**Reading a nanobody interface one mutation at a time**

A single glutamate on an exposed helix of the target is a good place to start. It is acidic, it lies near the middle of the contact surface, and it can accept a hydrogen bond, pair with a positive charge or simply lie against a neighboring side chain. The target is a DUF433 domain-containing protein from the PVC group, and the binder is a nanobody. Numbers run sequentially along each chain, not by an antibody scheme.

Target sequence: MKTKTPTPTPHIWLDETGRAWIDDTNIKVIEVVLDKMRPERWTADQIYEAHDHYLSLAQIYAAFAYYYDHQAEFDEEIERQDRMVEEMRAQSLNSPGRQKLRAMGLIP
Starting nanobody: QVQLQESGGGLVQPGGSLRLSCAASGSIYSIPLMGWYRQPPGKQREWVATITRDDELLYADSVKGRFAISRDNAKNTVYLQMNDLKPEDTAVYYCNANKFGDESWGQGTQVTVSS

In silico complex, binder last:
């Protein structure tokens, strides 16, 4: 079990690398932030339902509060993951189907 | 840190199929990236497939059209359906969960494709 240190924000704990976790749920604050940042703009109630009540509303609002106190740090981490997904997406676009079309001269 | 356990590996003939399973020790709903990697004999580990939390499916070029990744959030399990298997698919297959740089890996399951 990783050693966690409490923060001034209730329910929010830091691991040894400085990553923020919600109590002992194995859910990081940034995962809840990602739910909030969905194109659908999920509310705390929607996140509560989406996690099938696994997280309490108190925990979700605590994650929001912690995010806003550290917003730039979280936004940088989200951008880093987006670049990783973009790289994977680029590899997926070189699929066997695209290679077949290219070999047939139907695309560049 | 989520614990991952792969199963479903084995010996199959070329053209055969296998379904790998990756059981997680907790909810996988919120995990941004889950996927499969493989390490062929004598080679470095390579990416195979990824499923995002929004169910975007991404595949390495070498397996697209033959492999299908999926998940069942109710069972906290990710699957890799492998069809039309080839000798070059022989590898240890590892499940991966990536929570913004916090990676968890399974112990691996061996897949061997030989005539």
């Amino acid at each position: 079990m990783k050693t966690k240190t409490p923060t001034p924000t209730p329910h929010i704990w830091l691991d040894e690398t400085g990553r923020a976790w919600i109590d002992d749920t194995n859910i990081k604050v940034i995962e809840v932030v990602l739910d909030k940042m969905r194109p659908e703009r999920w509310t705390a109630d929607q996140i509560y339902e989406a996690h099938d009540h696994y997280l309490s509303l108190a925990q979700i609002y605590a994650a929001f509060a912690y995010y806003y106190d550290h917003q730039a740090e979280f936004d940088e981490e989200i951008e880093r993951q987006d670049r990783m997904v973009e790289e994977m997406r680029a590899q997926s676009l070189n699929s066997p189907g695209r290679q077949k079309l290219r070999a047939m001269g139907l695309i560049p | 840190q989520v614990q991952l356990q792969e199963s479903g590996g084995g010996l199959v003939q070329p053209g055969g199929s296998l379904r790998l399973s990756c059981a997680a020790s907790g909810s996988i709903y919120s995990i941004p990236l889950m996927g499969w990697y493989r390490q062929p004999p004598g080679k470095q580990r390579e990416w195979v497939a990824t499923i995002t939390r929004d169910d975007e499916l991404l595949y390495a070029d070498s397996v697209k059209g033959r492999f299908a990744i999926s998940r069942d959030n109710a069972k906290n399990t990710v699957y890799l359906q492998m069809n039309d298997l080839k000798p070059e698919d022989t590898a240890v297959y590892y499940c991966n969960a990536n929570k913004f740089g916090d990676e968890s890996w399974g112990q691996g399951t061996q897949v061997t494709v030989s005539s």

All structures and outcomes here are computed: the binding labels express predicted interface quality, and no experiment stands behind them. Whether any of these designs really binds is unknown.

The glutamate is Glu31 of the target. In the modelled starting complex, three binder residues reach it: Ser30 in CDR1, Arg53 in CDR2 and Lys99 in CDR3. Around it lies a mostly helical surface. Binder Phe100 sits against target Ile30, Leu34, Glu77 and Gln81, while binder Trp47, Thr50 and Leu58 cover target Met88. Charged pairs ring the edge: binder Asp54 with target Arg38, Glu56 with Arg89, and Asp102 with Arg19. The starting nanobody is our first working design, and each variant is compared with the working design of its moment.

The first variant carries T50V+R53H, both in CDR2. It is predicted to be neutral, so the working design stays as it is. Arg53 hydrogen-bonds to the backbone of target Glu31 and forms a salt bridge with Asp35, though it also sits near the like charge of Arg38. His53 gives up both bonds but still touches Leu34, and its backbone hydrogen-bonds to Arg38. Val50 keeps the contact with Met88. The strong positive charge at 53 may therefore be dispensable.

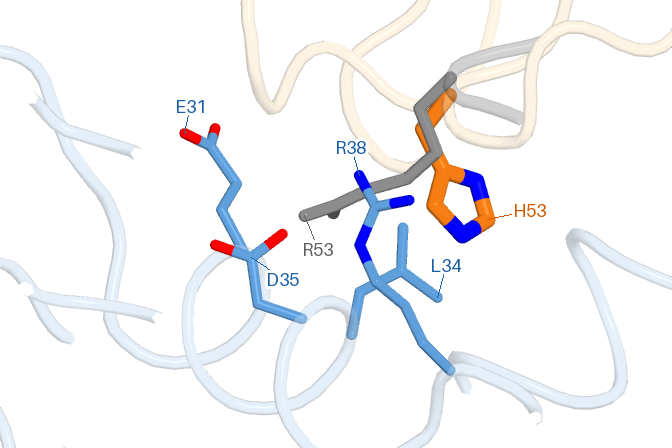
Close-up of R53H, with the old side chain in gray, the new one in orange and target residues Glu31, Leu34, Asp35 and Arg38 in blue. Dashes in these pictures mark polar contacts in a single prediction; only those that persist from model to model count as bonds in the text.

Next comes R53E+N98Q+F100Y, which changes CDR2 and CDR3. This variant is predicted to be deleterious, and its mutations are dropped. The model gives no reliable placement for the new side chains, so only the old contacts can be read: Arg53 as before, Phe100 on its largely nonpolar patch, and Asn98 grazing target Gln81 and Met84. Glu53 would bring a negative charge toward Glu31 and Asp35, a likely source of repulsion, but the three mutations are not separated.

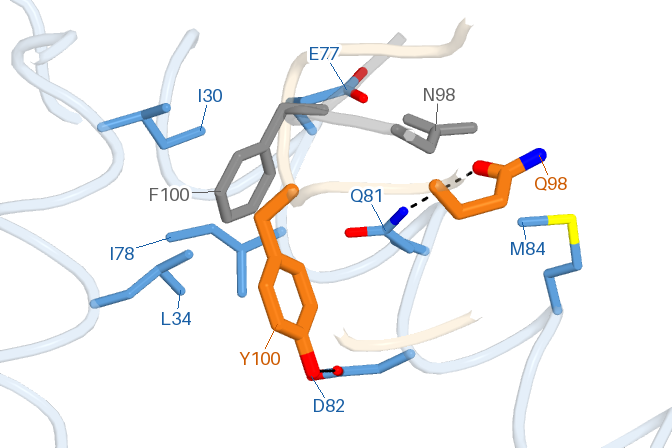
Close-up of F100Y and N98Q near target residues Ile30, Leu34, Glu77, Ile78, Gln81, Asp82 and Met84.

K99S is a single mutation in CDR3. It is predicted to be beneficial, and Ser99 enters the working design. Lys99 has a salt bridge with target Glu31, a hydrogen bond to the backbone of Asn26 and, from its own backbone, one to Lys28. Ser99 replaces these with side-chain hydrogen bonds to Lys28 and Glu31. On paper that is a loss of contacts, so the list alone does not explain the gain.

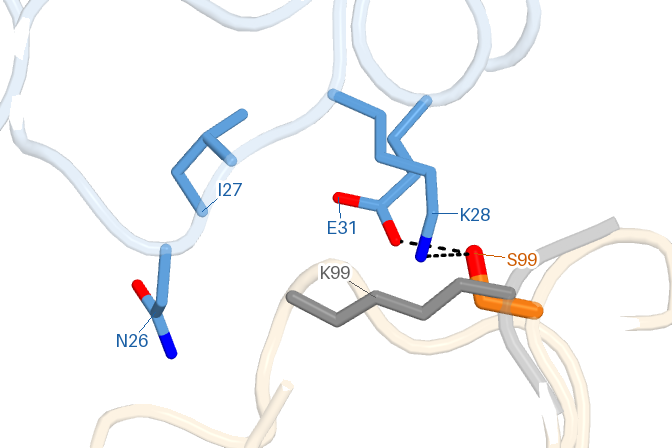
Close-up of K99S, with target residues Asn26, Ile27, Lys28 and Glu31.

The variant L33D+D54Y+F100Y touches all three CDRs. It is predicted to diminish binding, so none of it is kept. Leu33 rests on target Val85, which Asp33 only grazes. Tyr54 trades the salt bridge with Arg38 for contact with Arg38 and Pro39. Tyr100 keeps much of the Phe100 surface and adds a hydrogen bond to Asp82. The whole binder also shifts, and Arg53 loses its salt bridge with Asp35. A charged Asp33 beside a valine is a plausible culprit, though not an isolated one.

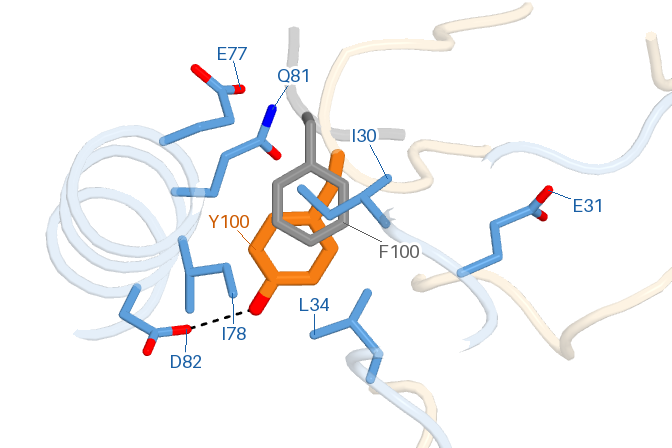
Close-up of F100Y, with target residues Ile30, Glu31, Leu34, Glu77, Ile78, Gln81 and Asp82.

I31A+R53I pairs a CDR1 mutation with a CDR2 one. The predicted effect is neutral, and the working design is unchanged. Ile31 only skims target Glu31, and Ala31 makes no steady contact. Ile53 abandons the bonds to Glu31 and Asp35 and merely approaches Arg38. Elsewhere, Ile28 and Tyr29 pick up contacts with Tyr54 and Ile27. Such small gains may offset the loss of arginine's bonds.

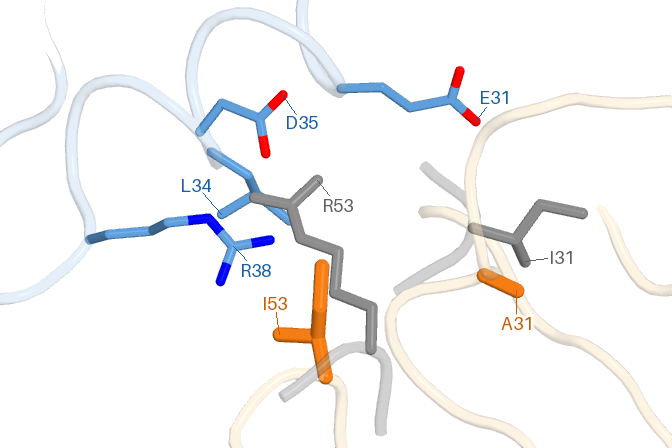
Close-up of R53I and I31A, with target residues Glu31, Leu34, Asp35 and Arg38.

With Y29F+L33I+F100Y, mutations fall in CDR1 and CDR3. Together they are predicted to be harmless, but they are not carried forward. Phe29 stays against target Ala50 and His51, just as Tyr29 does, so the hydroxyl there seems unimportant. Ile33 holds Val85 and adds Gln81. Tyr100 keeps Ile30, Glu77, Ile78 and Gln81 but loses Leu34.

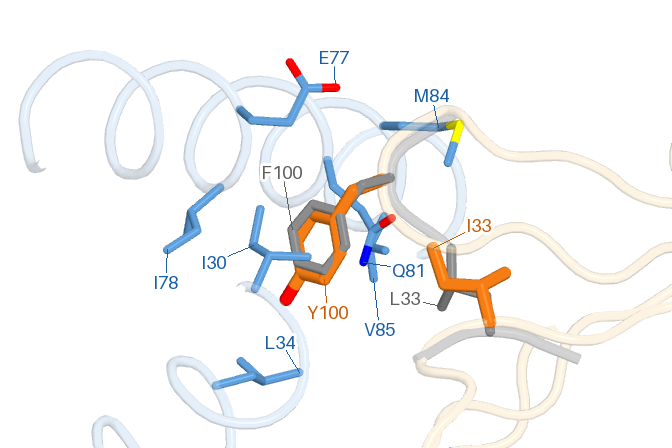
Close-up of F100Y and L33I, with target residues Ile30, Leu34, Glu77, Ile78, Gln81, Met84 and Val85.

Y59N+G101Y+D102L alters the end of CDR2 and the tip of CDR3. The variant is predicted to be strongly deleterious and is set aside. In the working design Tyr59 and Gly101 make only marginal contact, whereas Asp102 forms salt bridges with target Arg19 and Lys28. The new side chains have no trustworthy modelled position. Leucine cannot replace a negative charge between two positive ones, which may contribute, but the blame cannot be divided.

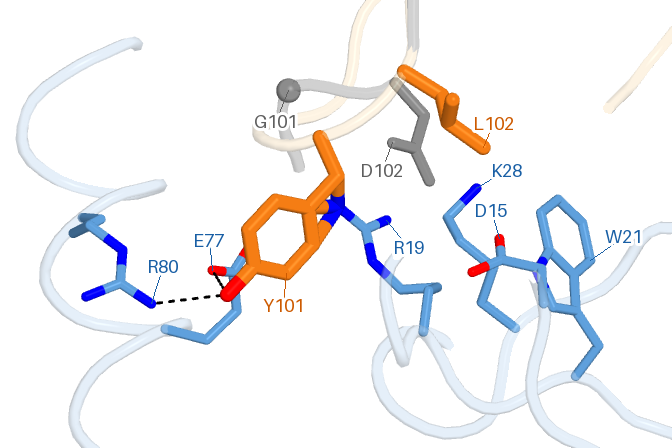
Close-up of D102L and G101Y, with target residues Asp15, Arg19, Trp21, Lys28, Glu77 and Arg80.

S99G returns to CDR3 as a single mutation. It is predicted to be harmful, and Ser99 stays. Ser99 hydrogen-bonds to target Lys28 and Glu31; Gly99 has no side chain to do so and only brushes Gln81 and Met84. Arg53 also loses its salt bridge with Asp35, and Phe100 its contact with Ile78. The missing hydroxyl is the likeliest reason.

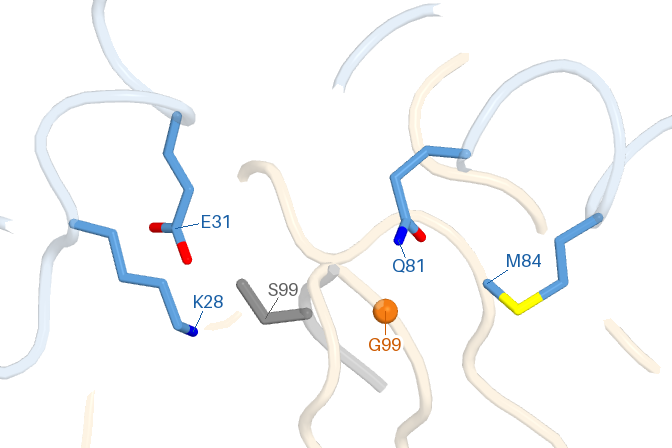
Close-up of S99G, with target residues Lys28, Glu31, Gln81 and Met84.

G26L+S30N+R53A spans CDR1 and CDR2. The set is predicted to be neutral, leaving the working design as it was. Leu26 settles against target Asn26. Asn30 keeps company with Glu31 and His51, hydrogen-bonding to the former where Ser30 bonds to the latter. Ala53 retains only a backbone hydrogen bond to Arg38. Once more, the modelled interface tolerates losing arginine's side-chain bonds.

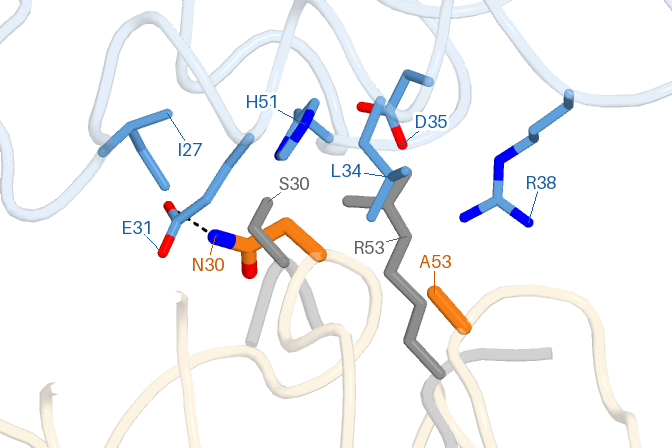
Close-up of S30N and R53A, with target residues Ile27, Glu31, Leu34, Asp35, Arg38 and His51.

S30D+S99K puts a negative charge in CDR1 and a positive one in CDR3. The predicted effect is strongly negative, and both serines remain. Ser30 touches target Glu31 and hydrogen-bonds to His51, while Ser99 bonds to Lys28 and Glu31. No dependable new contacts can be read. Asp30 would face Glu31 and Lys99 would approach Lys28, so like charges may clash at both positions.

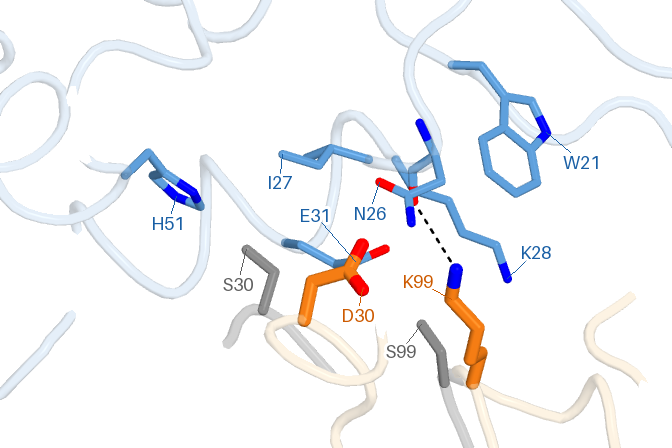
Close-up of S99K and S30D, with target residues Trp21, Asn26, Ile27, Lys28, Glu31 and His51.

S30Y+L58I+Y59L combines one CDR1 mutation with two in CDR2. It is predicted to boost binding, and all three join the working design. Tyr30 spreads over target Ile27, Glu31, His51 and Leu55, well beyond the reach of Ser30. Ile58 keeps Met88 and Arg89. Leu59 gains a backbone hydrogen bond to Ser92, where Tyr59 has only a fleeting touch. The larger aromatic surface at 30 probably helps, but the three are untested apart.

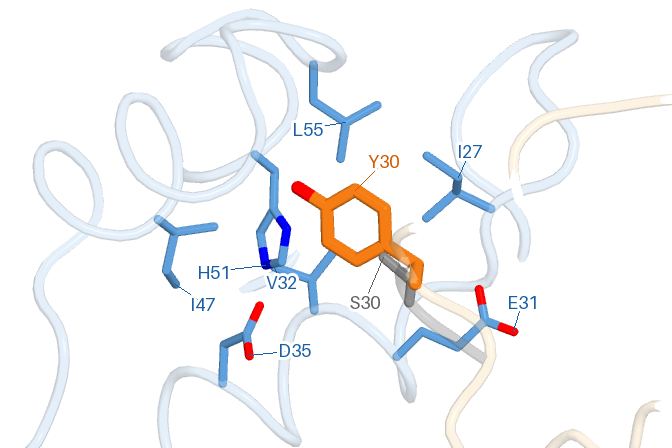
Close-up of S30Y, with target residues Ile27, Glu31, Val32, Asp35, Ile47, His51 and Leu55.

N98L+F100H changes two CDR3 neighbors. The pair is predicted to be highly deleterious, and the working design keeps Asn98 and Phe100. Phe100 covers target Ile30, Leu34, Ile78 and the Glu31, Glu77 and Gln81 side chains, and its backbone bonds to Arg19 and Gln81. The new positions are not modelled reliably. Histidine is smaller and more polar than phenylalanine, a poorer match for the nonpolar part of this patch, although N98L may share the fault.

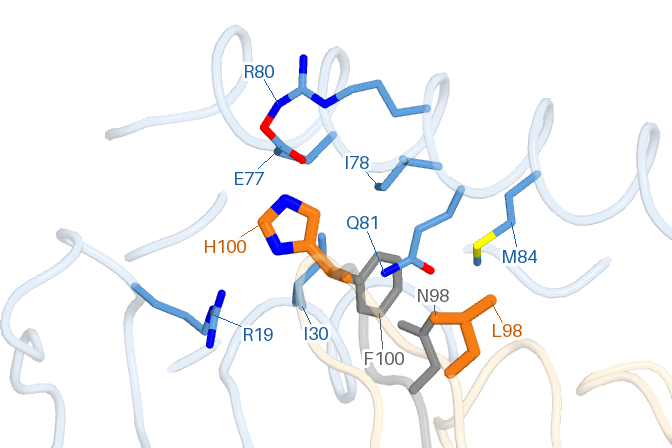
Close-up of F100H and N98L, with target residues Arg19, Ile30, Glu77, Ile78, Arg80, Gln81 and Met84.

S99N tests CDR3 position 99 alone. It is predicted to be very harmful, so Ser99 stays. Yet Asn99 still hydrogen-bonds to target Glu31, and its backbone bonds to Lys28. Tyr30 does lose Ile27 and Leu55, and Ser27 loses Tyr54. These changes look too modest to account for so large a drop; the contacts leave it unexplained.

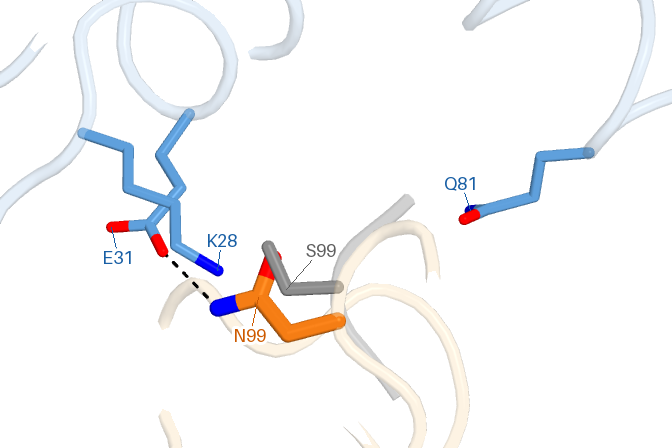
Close-up of S99N, with target residues Lys28, Glu31 and Gln81.

M34L+D54Y mutates CDR1 and CDR2. The combination is predicted to be beneficial, and both mutations are carried forward. Asp54 has a salt bridge with target Arg38. Tyr54 instead lies against Leu34, Arg38 and Pro39 and hydrogen-bonds to the backbone of Leu34. Position 34 makes no steady target contact before or after. The broader contact of tyrosine is a reasonable explanation, though M34L could act from within the binder.

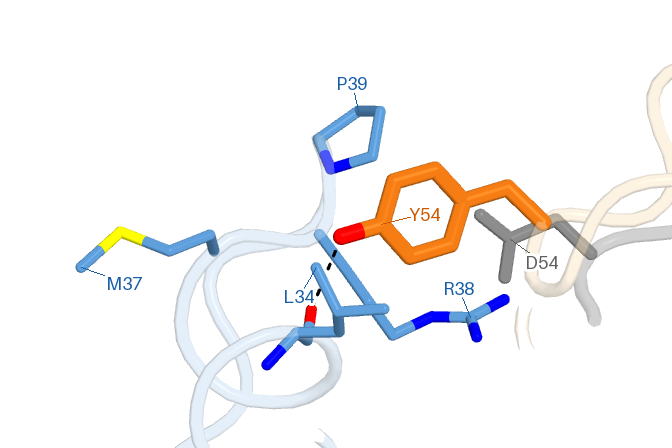
Close-up of D54Y, with target residues Leu34, Met37, Arg38 and Pro39.

Y29Q+P32G+S99F makes two changes in CDR1 and one in CDR3. It is predicted to be deleterious, and nothing is retained. Gln29 loses Tyr29's contact with target His51. Gly32 only grazes Gln81 and Val85, whereas Pro32 sits on Leu34 and Gln81. Phe99 swaps hydrogen bonds for contact with Lys28, Ile30 and Glu31. Less side-chain surface at 29 and 32 may be costly, but the mutations are not separated.

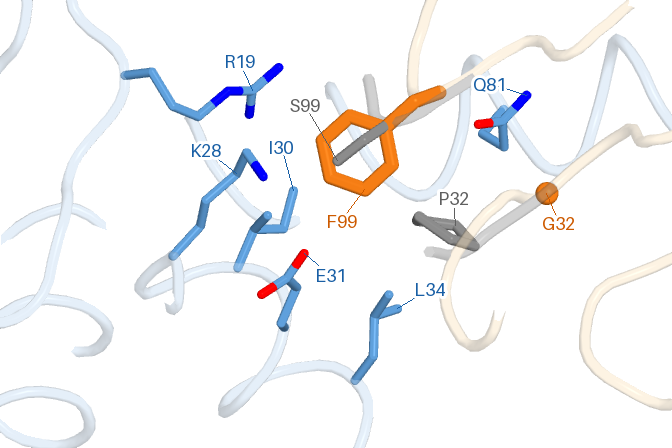
Close-up of S99F and P32G, with target residues Arg19, Lys28, Ile30, Glu31, Leu34 and Gln81.

T52V is a lone CDR2 mutation. It is predicted to be harmful, so Thr52 remains. Thr52 has no steady target contact, while Val52 gains one with target Val85. Against that, the backbone hydrogen bonds from Ser99 to Lys28 and from Phe100 to Gln81 disappear. Their loss may outweigh one new nonpolar touch.

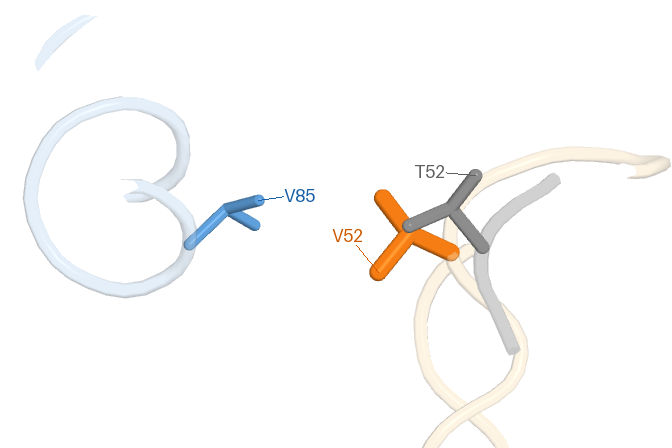
Close-up of T52V, with target residue Val85.

Y30S+P32Y+Y54R revises CDR1 and CDR2. It is predicted to diminish binding greatly and is rejected. Ser30 keeps only target Glu31 from Tyr30's wide set of contacts. Tyr32 holds Leu34 and Gln81 and adds a hydrogen bond to Asp82. Arg54 merely nears Leu34 and Asp82, giving up Tyr54's grip on Arg38 and Pro39. Losing two aromatic contacts is the likely cost, but P32Y is not ruled out.

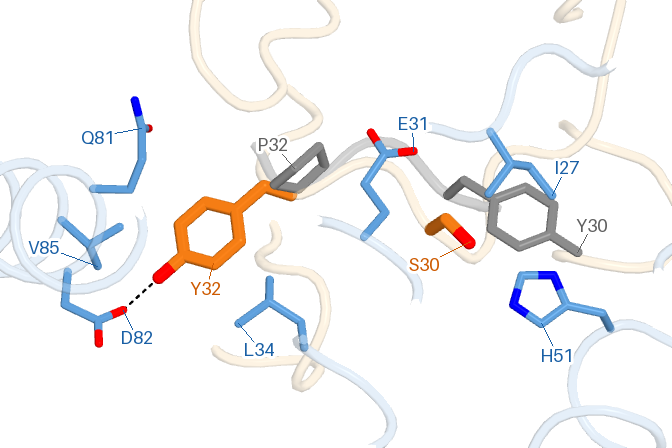
Close-up of Y30S and P32Y, with target residues Ile27, Glu31, Leu34, His51, Gln81, Asp82 and Val85.

The overall best is the working design that carries S30Y+M34L+D54Y+L58I+Y59L+K99S. It is predicted to be far better than the start, with a confidently modelled interface.

Best design: QVQLQESGGGLVQPGGSLRLSCAASGSIYYIPLLGWYRQPPGKQREWVATITRYDELILADSVKGRFAISRDNAKNTVYLQMNDLKPEDTAVYYCNANSFGDESWGQGTQVTVSS

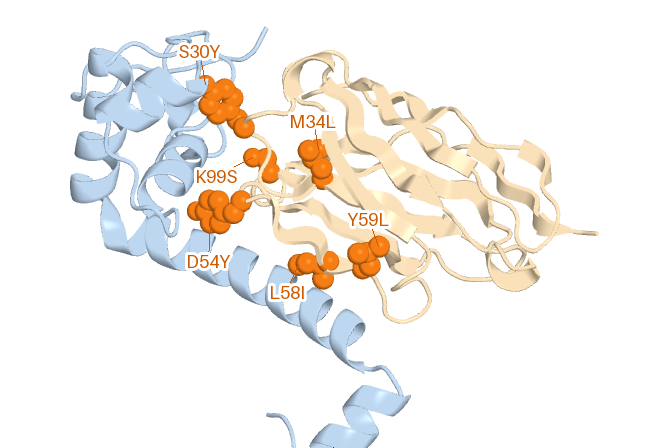
The whole final complex, with the target in pale blue, the binder in pale orange and the side chains that differ from the start as orange spheres.

What does this target want from a binder? The predictions favor a broad aromatic at CDR1 position 30, over target Ile27, Glu31 and His51, and another at CDR2 position 54, over Leu34, Arg38 and Pro39. Both arrive in company, so their separate shares are uncertain. At CDR3 position 99 they favor serine, which bonds to Lys28 and Glu31. Glycine and asparagine each do worse there alone, so hydrogen bonding is not the whole story.

Phenylalanine at 100 suits the mixed, largely nonpolar patch around Ile30, Leu34 and Ile78. Tyrosine there appears in both neutral and harmful sets, so it is not clearly excluded; histidine appears only in a very harmful pair. At 33, a nonpolar side chain looks the safer choice beside Val85. Threonine at 52 is worth keeping even without a steady contact of its own. Position 53 is forgiving: histidine, isoleucine and alanine all occur in neutral sets, while glutamate occurs in a harmful one. Trp47 over Met88 and Glu56 paired with Arg89 also support the modelled interface, but neither is tested.

The predictions advise against placing negative charge near Glu31 and Asp35, or positive charge near Lys28 and Arg38, without a clear partner, though those cautions rest mostly on combined mutations. They also teach restraint: a longer contact list does not guarantee a better prediction, as K99S and T52V show from opposite sides.